Designing a nanobody against a Bacteroidota plasmid stabilization protein

A phenylalanine sits on a helix in the middle of the site explored here, offering its aromatic ring to a binding partner. It belongs to the target, a plasmid stabilization protein from Bacteroidota (possibly just one domain of it). The binder is a nanobody, with three variable loops, CDR1 to CDR3, on a supporting framework.

Target sequence: MKIKPFSTELSDEAEADFDKSYEFYYQDSPKVADTLFIRINLSFENIKQNPKSFPVAHKDVRKYVVKKFPFVIYYRIVDAVIQVAAIFHTSRNSEIWDERI

Starting nanobody: QVQLQESGGGLVQPGGSLRLSCAASGRITNLVLSSWFRQAPGKEREFVATAFVAGGRTFYADSVQGRFTVSRDNAKNTVYLQMNSLKPEDTAVYYCAIFIRVTPRNADVYWGQGTQVTVSS

Backbone model:
């Protein structure tokens, strides 16, 4: 029996989250901006390998704390798709539950 | 489909040098970057160095800055890690990874099998 691997999809809002943070860091440090790209994509891989291993934050949305970088990823699981709802710096106390979920 | 093989590890004395290679095979399109990571026994895998394909950008973990140099041979789909002034703390299994772009913000990551580097007198 074949099991399809998980894939990752970013919502438009999550793509905007990434772009805003990337551009913010790039102005002063391309290294930090590039670290954001690398750490986020390593996180997607970790989530795909164990999608249900990370804590539920609200309803069906789970929270993944990015390793060695001050970001969190909010996602849900729909079939074989990791749907990324937000990518926030840890300093944001987000109102995500009222706007995106 | 994509496979990575590291080579060049071994035993070396403190202060010595090694050059690691990571050859990628299979169909490789939309390659964004190659990275080196390492994992010492009982520790988590940690970042070492990255080389982006576009723009030739590289960057390093603070612990290896100035001692290690990452480079790419795009024609051979091979990334290298030149390791100089090696310390016992550099002892680890070294893994290469490549990031292949799926969308502008999302990449698939492929890992090699690892090569052992041991720095001891």
């Amino acid at each position: 029996m074949k099991i399809k691997p998980f894939s990752t999809e970013l919502s438009d809002e999550a793509e905007a989250d990434f772009d805003k943070s990337y551009e913010f860091y790039y102005q002063d440090s391309p290294k930090v901006a590039d670290t954001l790209f690398i750490r986020i994509n390593l996180s997607f891989e970790n989530i795909k390998q164990n999608p249900k291993s990370f804590p539920v934050a609200h309803k069906d949305v789970r929270k993944y704390v990015v390793k060695k970088f001050p970001f969190v990823i909010y996602y849900r699981i729909v079939d074989a798709v990791i749907q990324v709802a937000a990518i926030f710096h840890t300093s944001r106390n987000s109102e995500i539950w009222d706007e995106r979920i | 489909q994509v496979q990575l093989q590291e080579s060049g590890g071994g035993l070396v004395q403190p202060g010595g040098s090694l050059r690691l290679s990571c050859a990628a095979s299979g169909r490789i399109t939309n390659l964004v970057l190659s990275s080196w990571f390492r994992q010492a026994p009982g520790k988590e895998r940690e970042f070492v160095a990255t080389a982006f394909v576009a723009g030739g950008r590289t960057f390093y973990a603070d612990s290896v800055q100035g001692r290690f140099t990452v480079s790419r041979d795009n024609a051979k789909n091979t990334v290298y890690l030149q390791m100089n002034s090696l310390k016992p703390e550099d002892t680890a299994v070294y893994y290469c990874a490549i990031f292949i772009r799926v969308t502008p913000r999302n990449a698939d990551v492929y890992w090699g099998q690892g090569t052992q580097v041991t720095v001891s007198s």

Every structure described here, and every gain, loss or tie, is estimated by computation rather than measured. Residues are numbered sequentially along each chain, not by an antibody scheme. Changes are always in the nanobody, and each variant is made from and compared with the parent sequence, the best design up to that point.

Variant 1. The changes are F59→L in CDR2 and R101→S in CDR3. F59 lies against the target's K31, D34 and I38, while R101 only grazes target F37. The result is a large predicted loss. L59 no longer reaches I38, the nanobody shifts, and its F99 leaves target I38 and L42. Disturbing this hydrophobic packing may be the cost, though either change could be responsible.

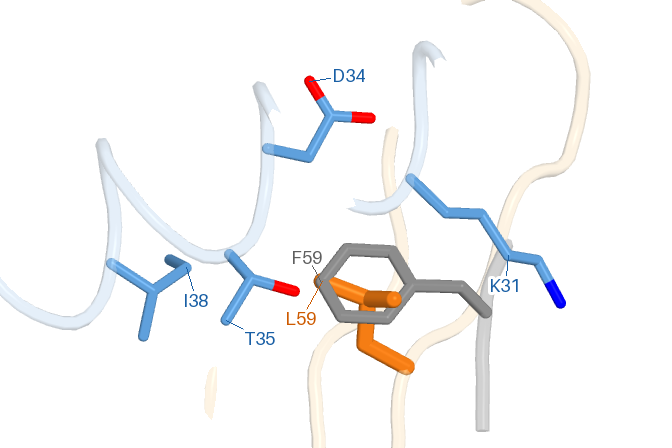
F59→L beside target K31, D34, T35 and I38, with the old side chain in gray, the new one in orange and target residues in blue. Dashes in these pictures mark polar contacts in a single prediction; the description keeps to bonds found in a majority of the models.

Variant 2. V32→S and L33→P in CDR1 accompany P104→T in CDR3. All three original residues meet target F37, P104 only faintly, and L33 also covers target I38. By the model, this variant is far less likely to bind. No reliable pose emerges. A polar serine and a backbone-restricting proline plausibly spoil CDR1's fit against a greasy surface.

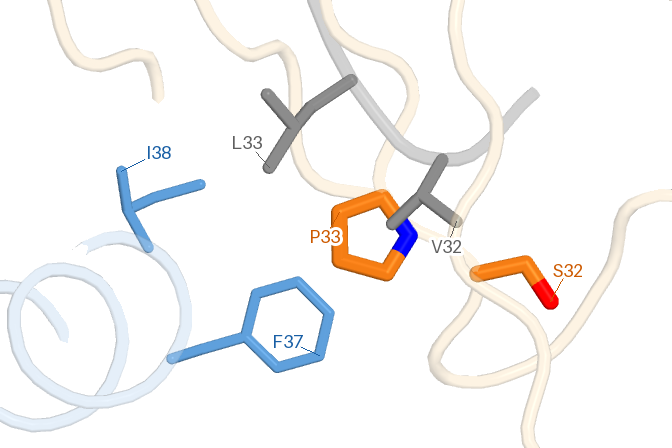
L33→P and V32→S near target F37 and I38.

Variant 3. F59→M replaces the ring resting on target K31, D34 and I38. N106→R replaces a CDR3 residue that hydrogen-bonds to the backbone of target T8 and touches target F44. The pair brings a predicted gain and becomes the parent sequence. M59 keeps D34 and I38, R106 lies along T8 and F44, and the nanobody's R105 trades target E15 for Y22 and E23. Long, flexible side chains may fit both spots well, but their contributions cannot be separated.

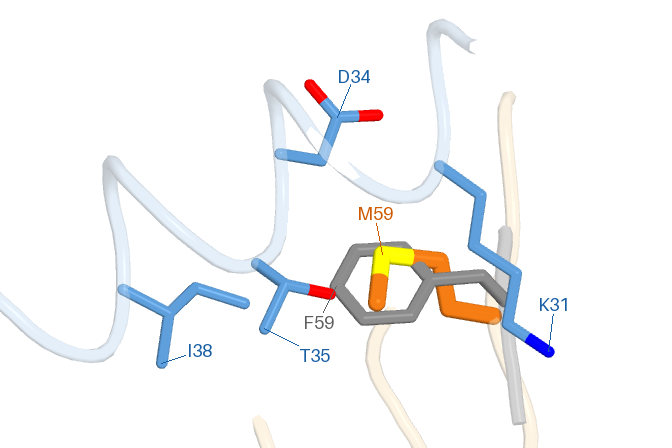
F59→M with target K31, D34, T35 and I38.

Variant 4. R105→P and D108→E both fall in CDR3. R105 rests on target F18 and Y22 and forms salt bridges with D19 and E23; D108 pairs with target K48 but sits near the like-charged E45. The model finds this variant less likely to bind. E108 keeps the same attraction and repulsion. P105 touches target L10 and F18 and retains a backbone hydrogen bond to N41, but gives up Y22 and the salt bridges, probably because it is so short.

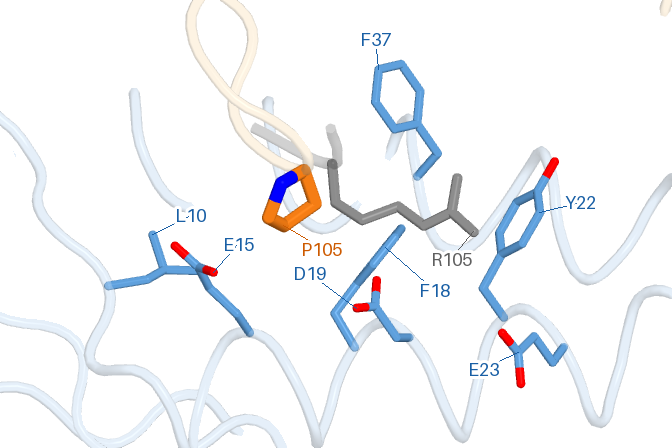
R105→P among target L10, E15, F18, D19, Y22, E23 and F37.

Variant 5. Adjacent CDR3 residues change together: R106→Y, A107→E and D108→A. In the parent sequence, R106 contacts target T8 and F44, the backbone of A107 hydrogen-bonds to target N41, and D108 lies by target E45 and K48. A large predicted loss follows, with no dependable pose. One possibility is that glutamate is too bulky and charged for a place where the backbone approaches the target so closely.

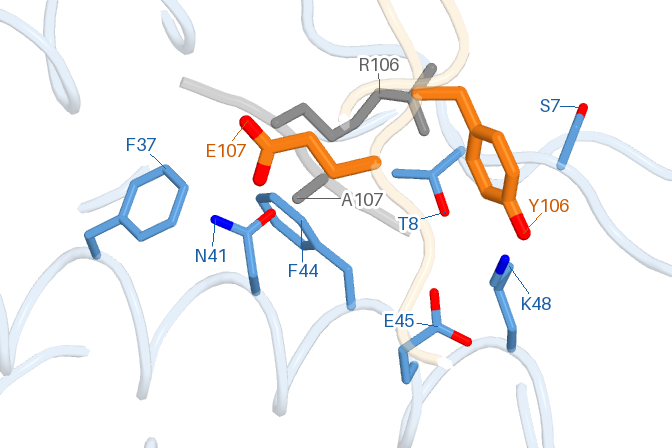
R106→Y and A107→E, laid onto the parent's pose, near target T8, N41, F44, E45 and K48.

Variant 6. This variant combines V32→A, R105→W and D108→N. V32 touches target F37, R105 spans target F18, D19, Y22 and E23, and D108 sits between target E45 and K48. It is more likely to bind, by the model, and all three changes carry forward. W105 spreads over F18, D19, Y22 and F37, keeping the backbone bond to N41. A32 still touches F37, and N108 only brushes its charged neighbors. A broad ring probably suits this aromatic patch, and removing the repulsion with E45 may also help.

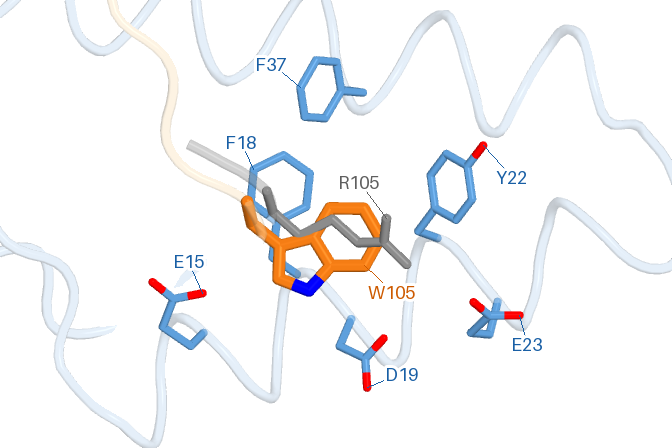
R105→W among target E15, F18, D19, Y22, E23 and F37.

Variant 7. F99→M and T103→S alter CDR3, where F99 covers target I38, N41 and L42 and T103 hydrogen-bonds to target E15. The outcome is a predicted loss. M99 keeps those contacts and adds target F37, but S103 makes no lasting contact, and the nanobody's W105 slips off target Y22 and F37. The original pair may hold the loop in a better position.

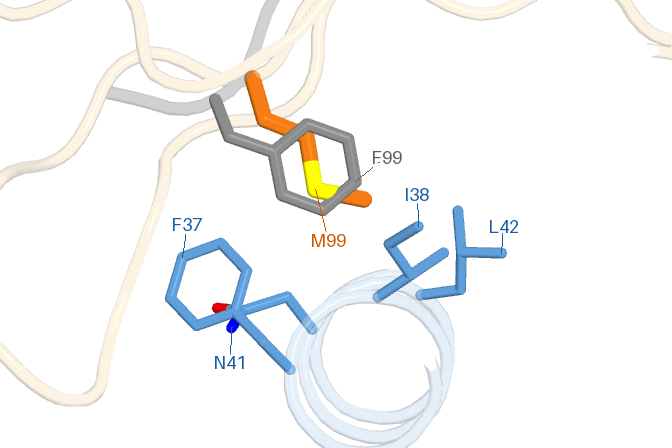
F99→M against target F37, I38, N41 and L42.

Variant 8. L33→I and S35→N in CDR1 come with A107→M. L33 lies on target F37 and I38, S35 skims I38, and A107 makes its backbone bond to target N41. Binding becomes much less likely in the model, which cannot place the nanobody with confidence. Crowding is a reasonable guess, since two small residues grow and the third branches closer to the backbone.

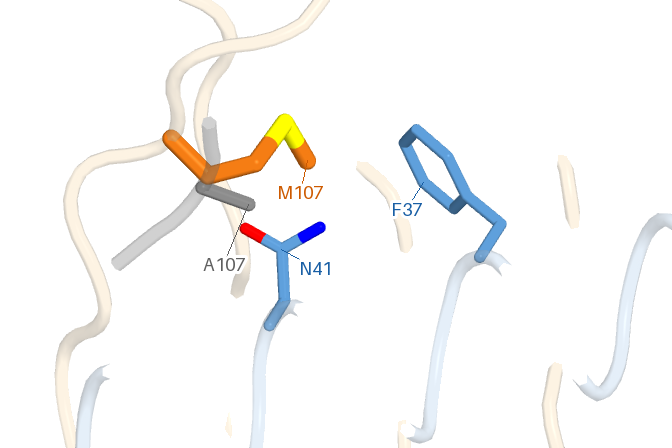
A107→M next to target F37 and N41.

Variant 9. Each loop receives a change: L33→R, F52→Y and T103→R. L33 covers target F37 and I38, F52 leans on target D34, and T103 bonds to target E15. The predicted loss is large, and no trustworthy pose is found. Placing arginine's charge against hydrophobic F37 and I38 could be costly, although the other changes may contribute.

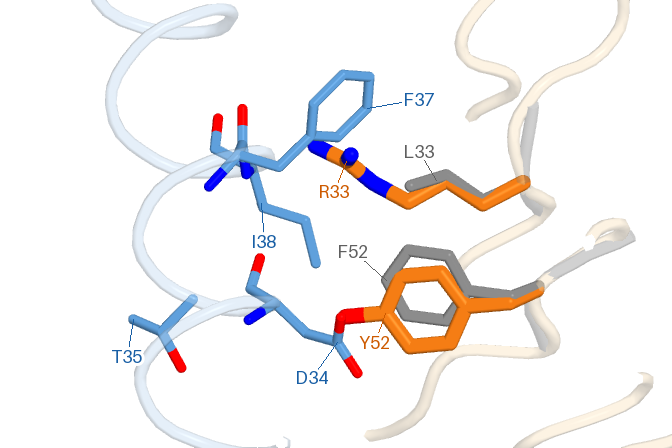
L33→R and F52→Y, laid onto the parent's pose, near target D34, T35, F37 and I38.

Variant 10. M59→D changes a residue now touching target K31 and D34, and W105→R restores arginine where the ring covers target F18, D19, Y22 and F37. This variant is less likely to bind, by the model. D59 keeps only K31, perhaps repelled by D34. R105 forms salt bridges with target E15 and D19 but leaves Y22 and F37. Those charge pairs apparently do not make up for what the two changes remove.

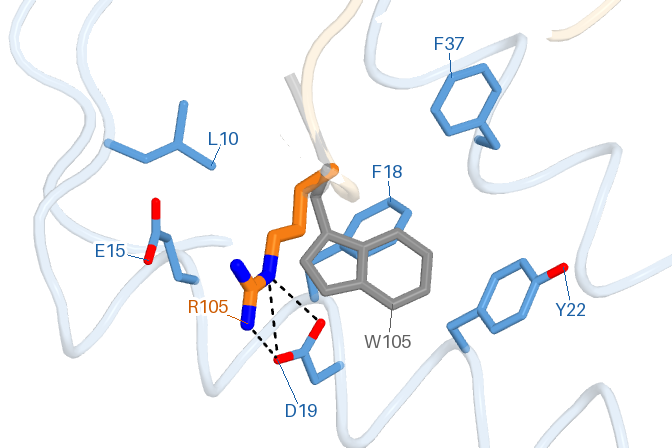
W105→R with target L10, E15, F18, D19, Y22 and F37.

Variant 11. A32→V returns valine to a position touching target F37, and F99→A removes the ring lying on target I38, N41 and L42. The model gives a large loss and no convincing pose. Valine at 32 is compatible with the interface in earlier parent sequences, so the likelier cause is the gap that alanine would leave at 99.

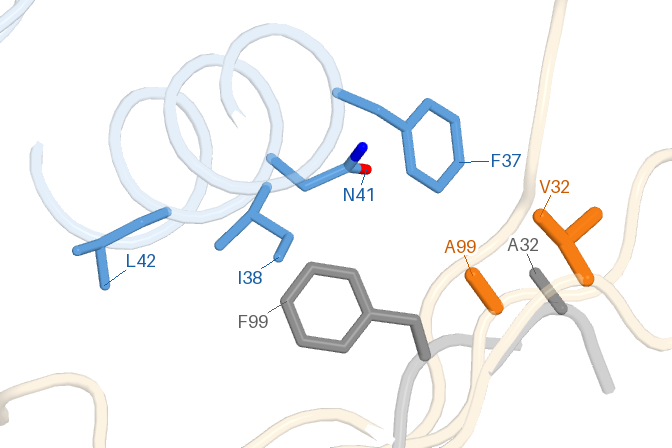
F99→A and A32→V near target F37, I38, N41 and L42.

Variant 12. The changes are R57→K in CDR2, F99→L and P104→Q. R57 hydrogen-bonds to target Y22 and pairs with D34, F99 covers target I38, N41 and L42, and P104 grazes target E15 and F37. Together they cause a large predicted loss. K57 keeps the salt bridge, but L99 hardly reaches N41 and L42, Q104 makes only glancing contacts, and the nanobody shifts, taking CDR1 off target F37. Leucine may be unable to fill the ring's space.

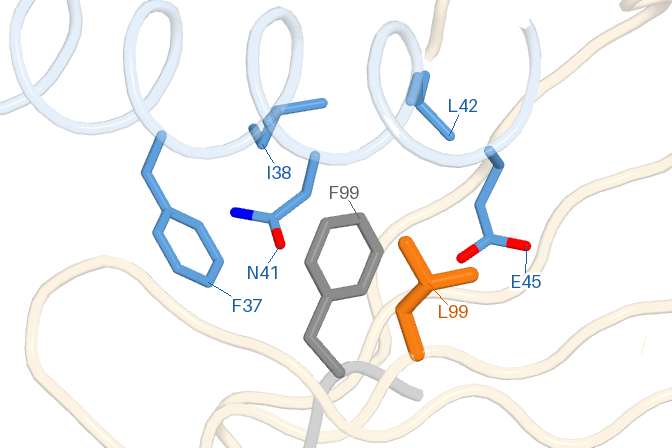
F99→L beside target F37, I38, N41, L42 and E45.

Variant 13. F99→R and N108→K add positive charge to CDR3. F99 sits on target I38, N41 and L42, whereas N108 only brushes target E45 and K48. The variant is far less likely to bind in the model, and its placement is uncertain. Arginine at 99 would presumably bury a charge among hydrophobic side chains, and K108 might repel K48.

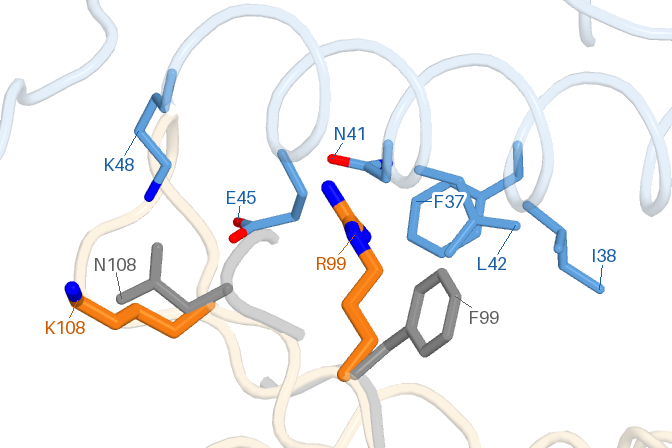
F99→R and N108→K, laid onto the parent's pose, near target I38, N41, L42, E45 and K48.

Variant 14. F52→H comes with R106→K and A107→G. F52 rests on target D34, R106 lies across target T8, L10 and F44 while bonding to T8's backbone, and A107 bonds to target N41. A large loss is predicted. In a shifted pose, H52 scarcely meets D34, K106 pairs with target E15 instead, and G107 loses the N41 bond. Glycine's flexibility and lysine's new partner may together draw the loop out of place.

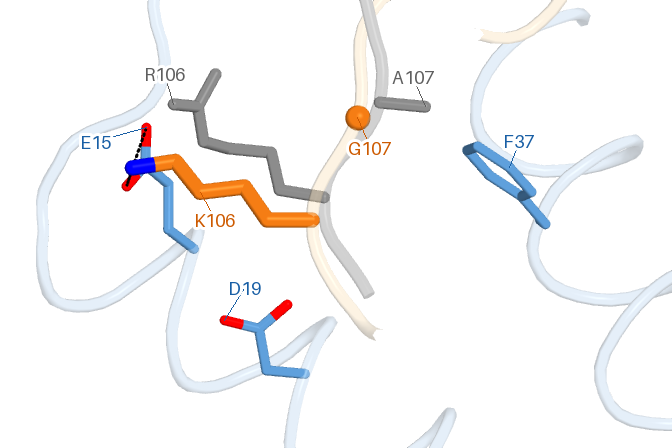
R106→K and A107→G near target E15, D19 and F37, with the old binder laid onto the new pose.

Variant 15. F52→L alters the contact with target D34, and N108→R replaces a residue at the fringe of target E45 and K48. By the model, binding is much less likely. L52 still touches D34, and R108 finds no stable partner. Elsewhere, the nanobody's R57 loses its salt bridge to D34 and its T103 loses the bond to target E15. These losses may matter, but the contacts do not show which change causes them.

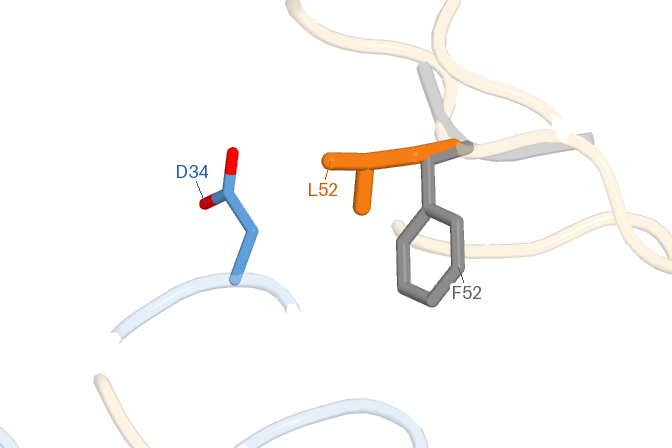
F52→L by target D34, with the old binder laid onto the new pose.

Variant 16. R57→T removes the side chain bonded to target Y22 and D34, while V109→I enlarges a CDR3 residue touching target L42 and E45. This is a predicted loss. T57 merely grazes target K31, I109 moves toward N41 and L42, and the nanobody's W105 leaves Y22. Threonine, short and uncharged, cannot replace the salt bridge, which may account for part of the decline.

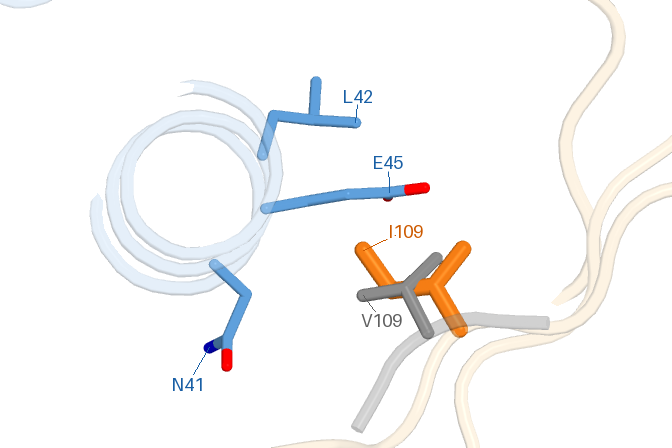
V109→I beside target N41, L42 and E45.

Variant 17. F52→M changes the residue on target D34, and R106→L changes the one lying across target T8, L10 and F44 and bonded to T8's backbone. The model rates the variant more likely to bind, making it the new parent sequence. M52 keeps D34, and L106 keeps the same packing without the hydrogen bond. Leucine plausibly suits this largely nonpolar patch better than a charged residue does, though M52 may share the credit.

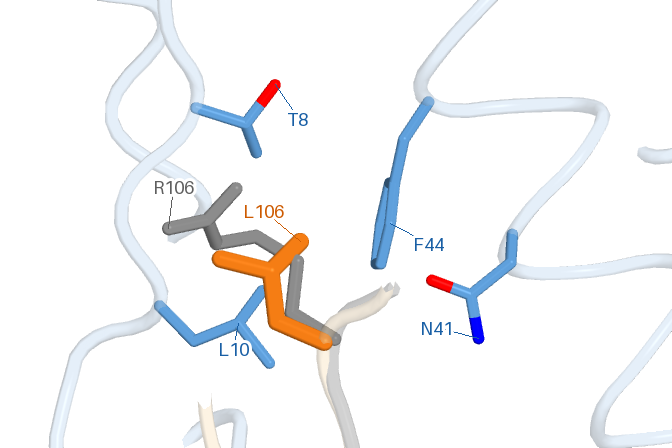
R106→L against target T8, L10, N41 and F44.

Variant 18. This variant carries A32→M, T103→I and L106→A. A32 touches target F37, T103 hydrogen-bonds to target E15, and L106 covers target T8, L10 and F44. The combination gives a predicted loss. M32 stays on F37, but I103 has no hydroxyl for E15, and A106 reaches only F44. Both the missing bond and the reduced packing are plausible causes.

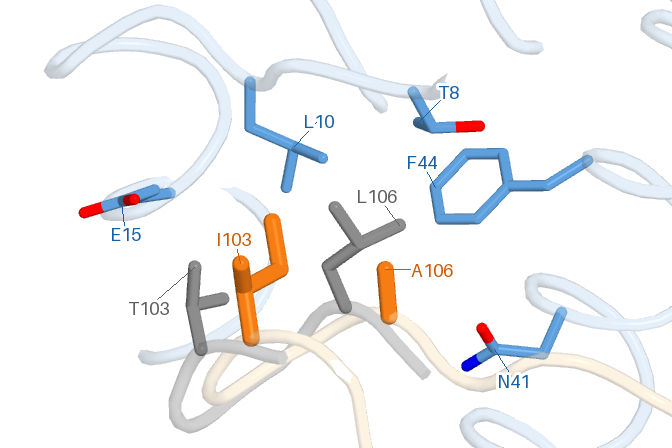
L106→A and T103→I near target T8, L10, E15, N41 and F44.

Variant 19. L106→F puts a ring where leucine meets target T8, L10 and F44, and N108→H replaces the light contact with target E45 and K48. The predicted likelihood of binding is essentially unchanged, and the parent sequence stays. F106 covers the same residues, while H108 makes no persistent contact. The patch seems to accept either large hydrophobic side chain.

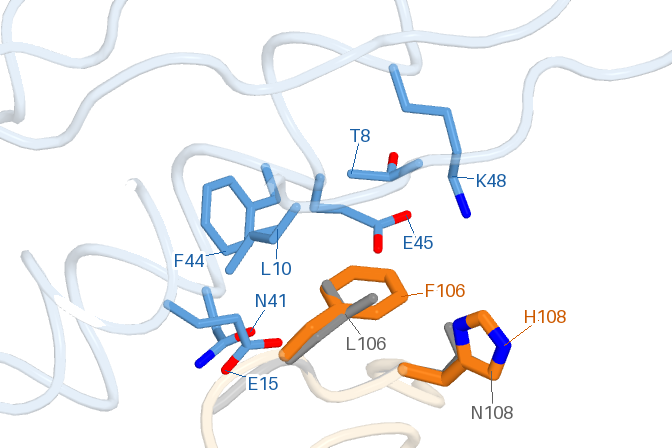
L106→F and N108→H near target T8, L10, F44, E45 and K48.

The best design overall is variant 17, which carries V32→A, F52→M, F59→M, R105→W, N106→L and D108→N. By the model, it is far more likely to bind than the starting nanobody, and its interface is predicted with confidence.

Final nanobody: QVQLQESGGGLVQPGGSLRLSCAASGRITNLALSSWFRQAPGKEREFVATAMVAGGRTMYADSVQGRFTVSRDNAKNTVYLQMNSLKPEDTAVYYCAIFIRVTPWLANVYWGQGTQVTVSS

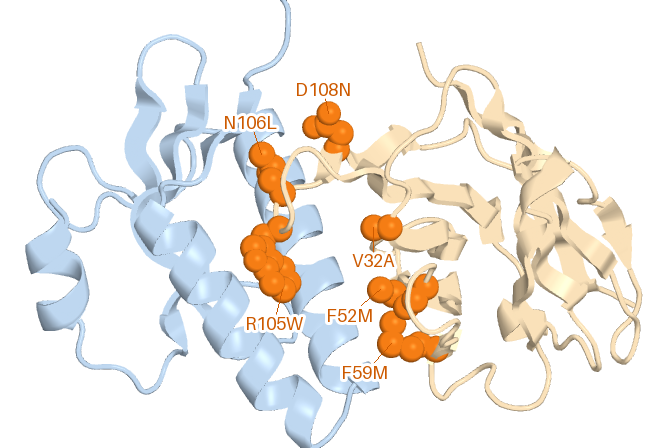
The whole final complex, with the target in pale blue, the nanobody in pale orange and the side chains that differ from the start as orange spheres.

For this target, the predictions favor hydrophobic cover over its helical residues F37, I38 and L42, supplied chiefly by the nanobody's L33 and F99, with help from A32, T50 and framework residues F37 and W111. Every variant replacing L33 or F99 fares worse, although each also carries other changes. In CDR3, the favored designs place tryptophan at 105 over target F18, Y22 and F37, and leucine or phenylalanine at 106 over target T8, L10 and F44. In CDR2, methionines at 52 and 59 fit the region around target K31 and D34.

The favored polar contacts join nanobody R57 to target D34, nanobody T103 to target E15, and the backbone at 105 and 107 to target N41. Alanine appears to suit 107, and a neutral residue suits 108, near the target's opposing E45 and K48. The predictions discourage charge at 33 or 99, shrinking 99, 105 or 106, bulk or glycine at 107, and shortening 57, with the caution that all these preferences are inferred from changes made in combination.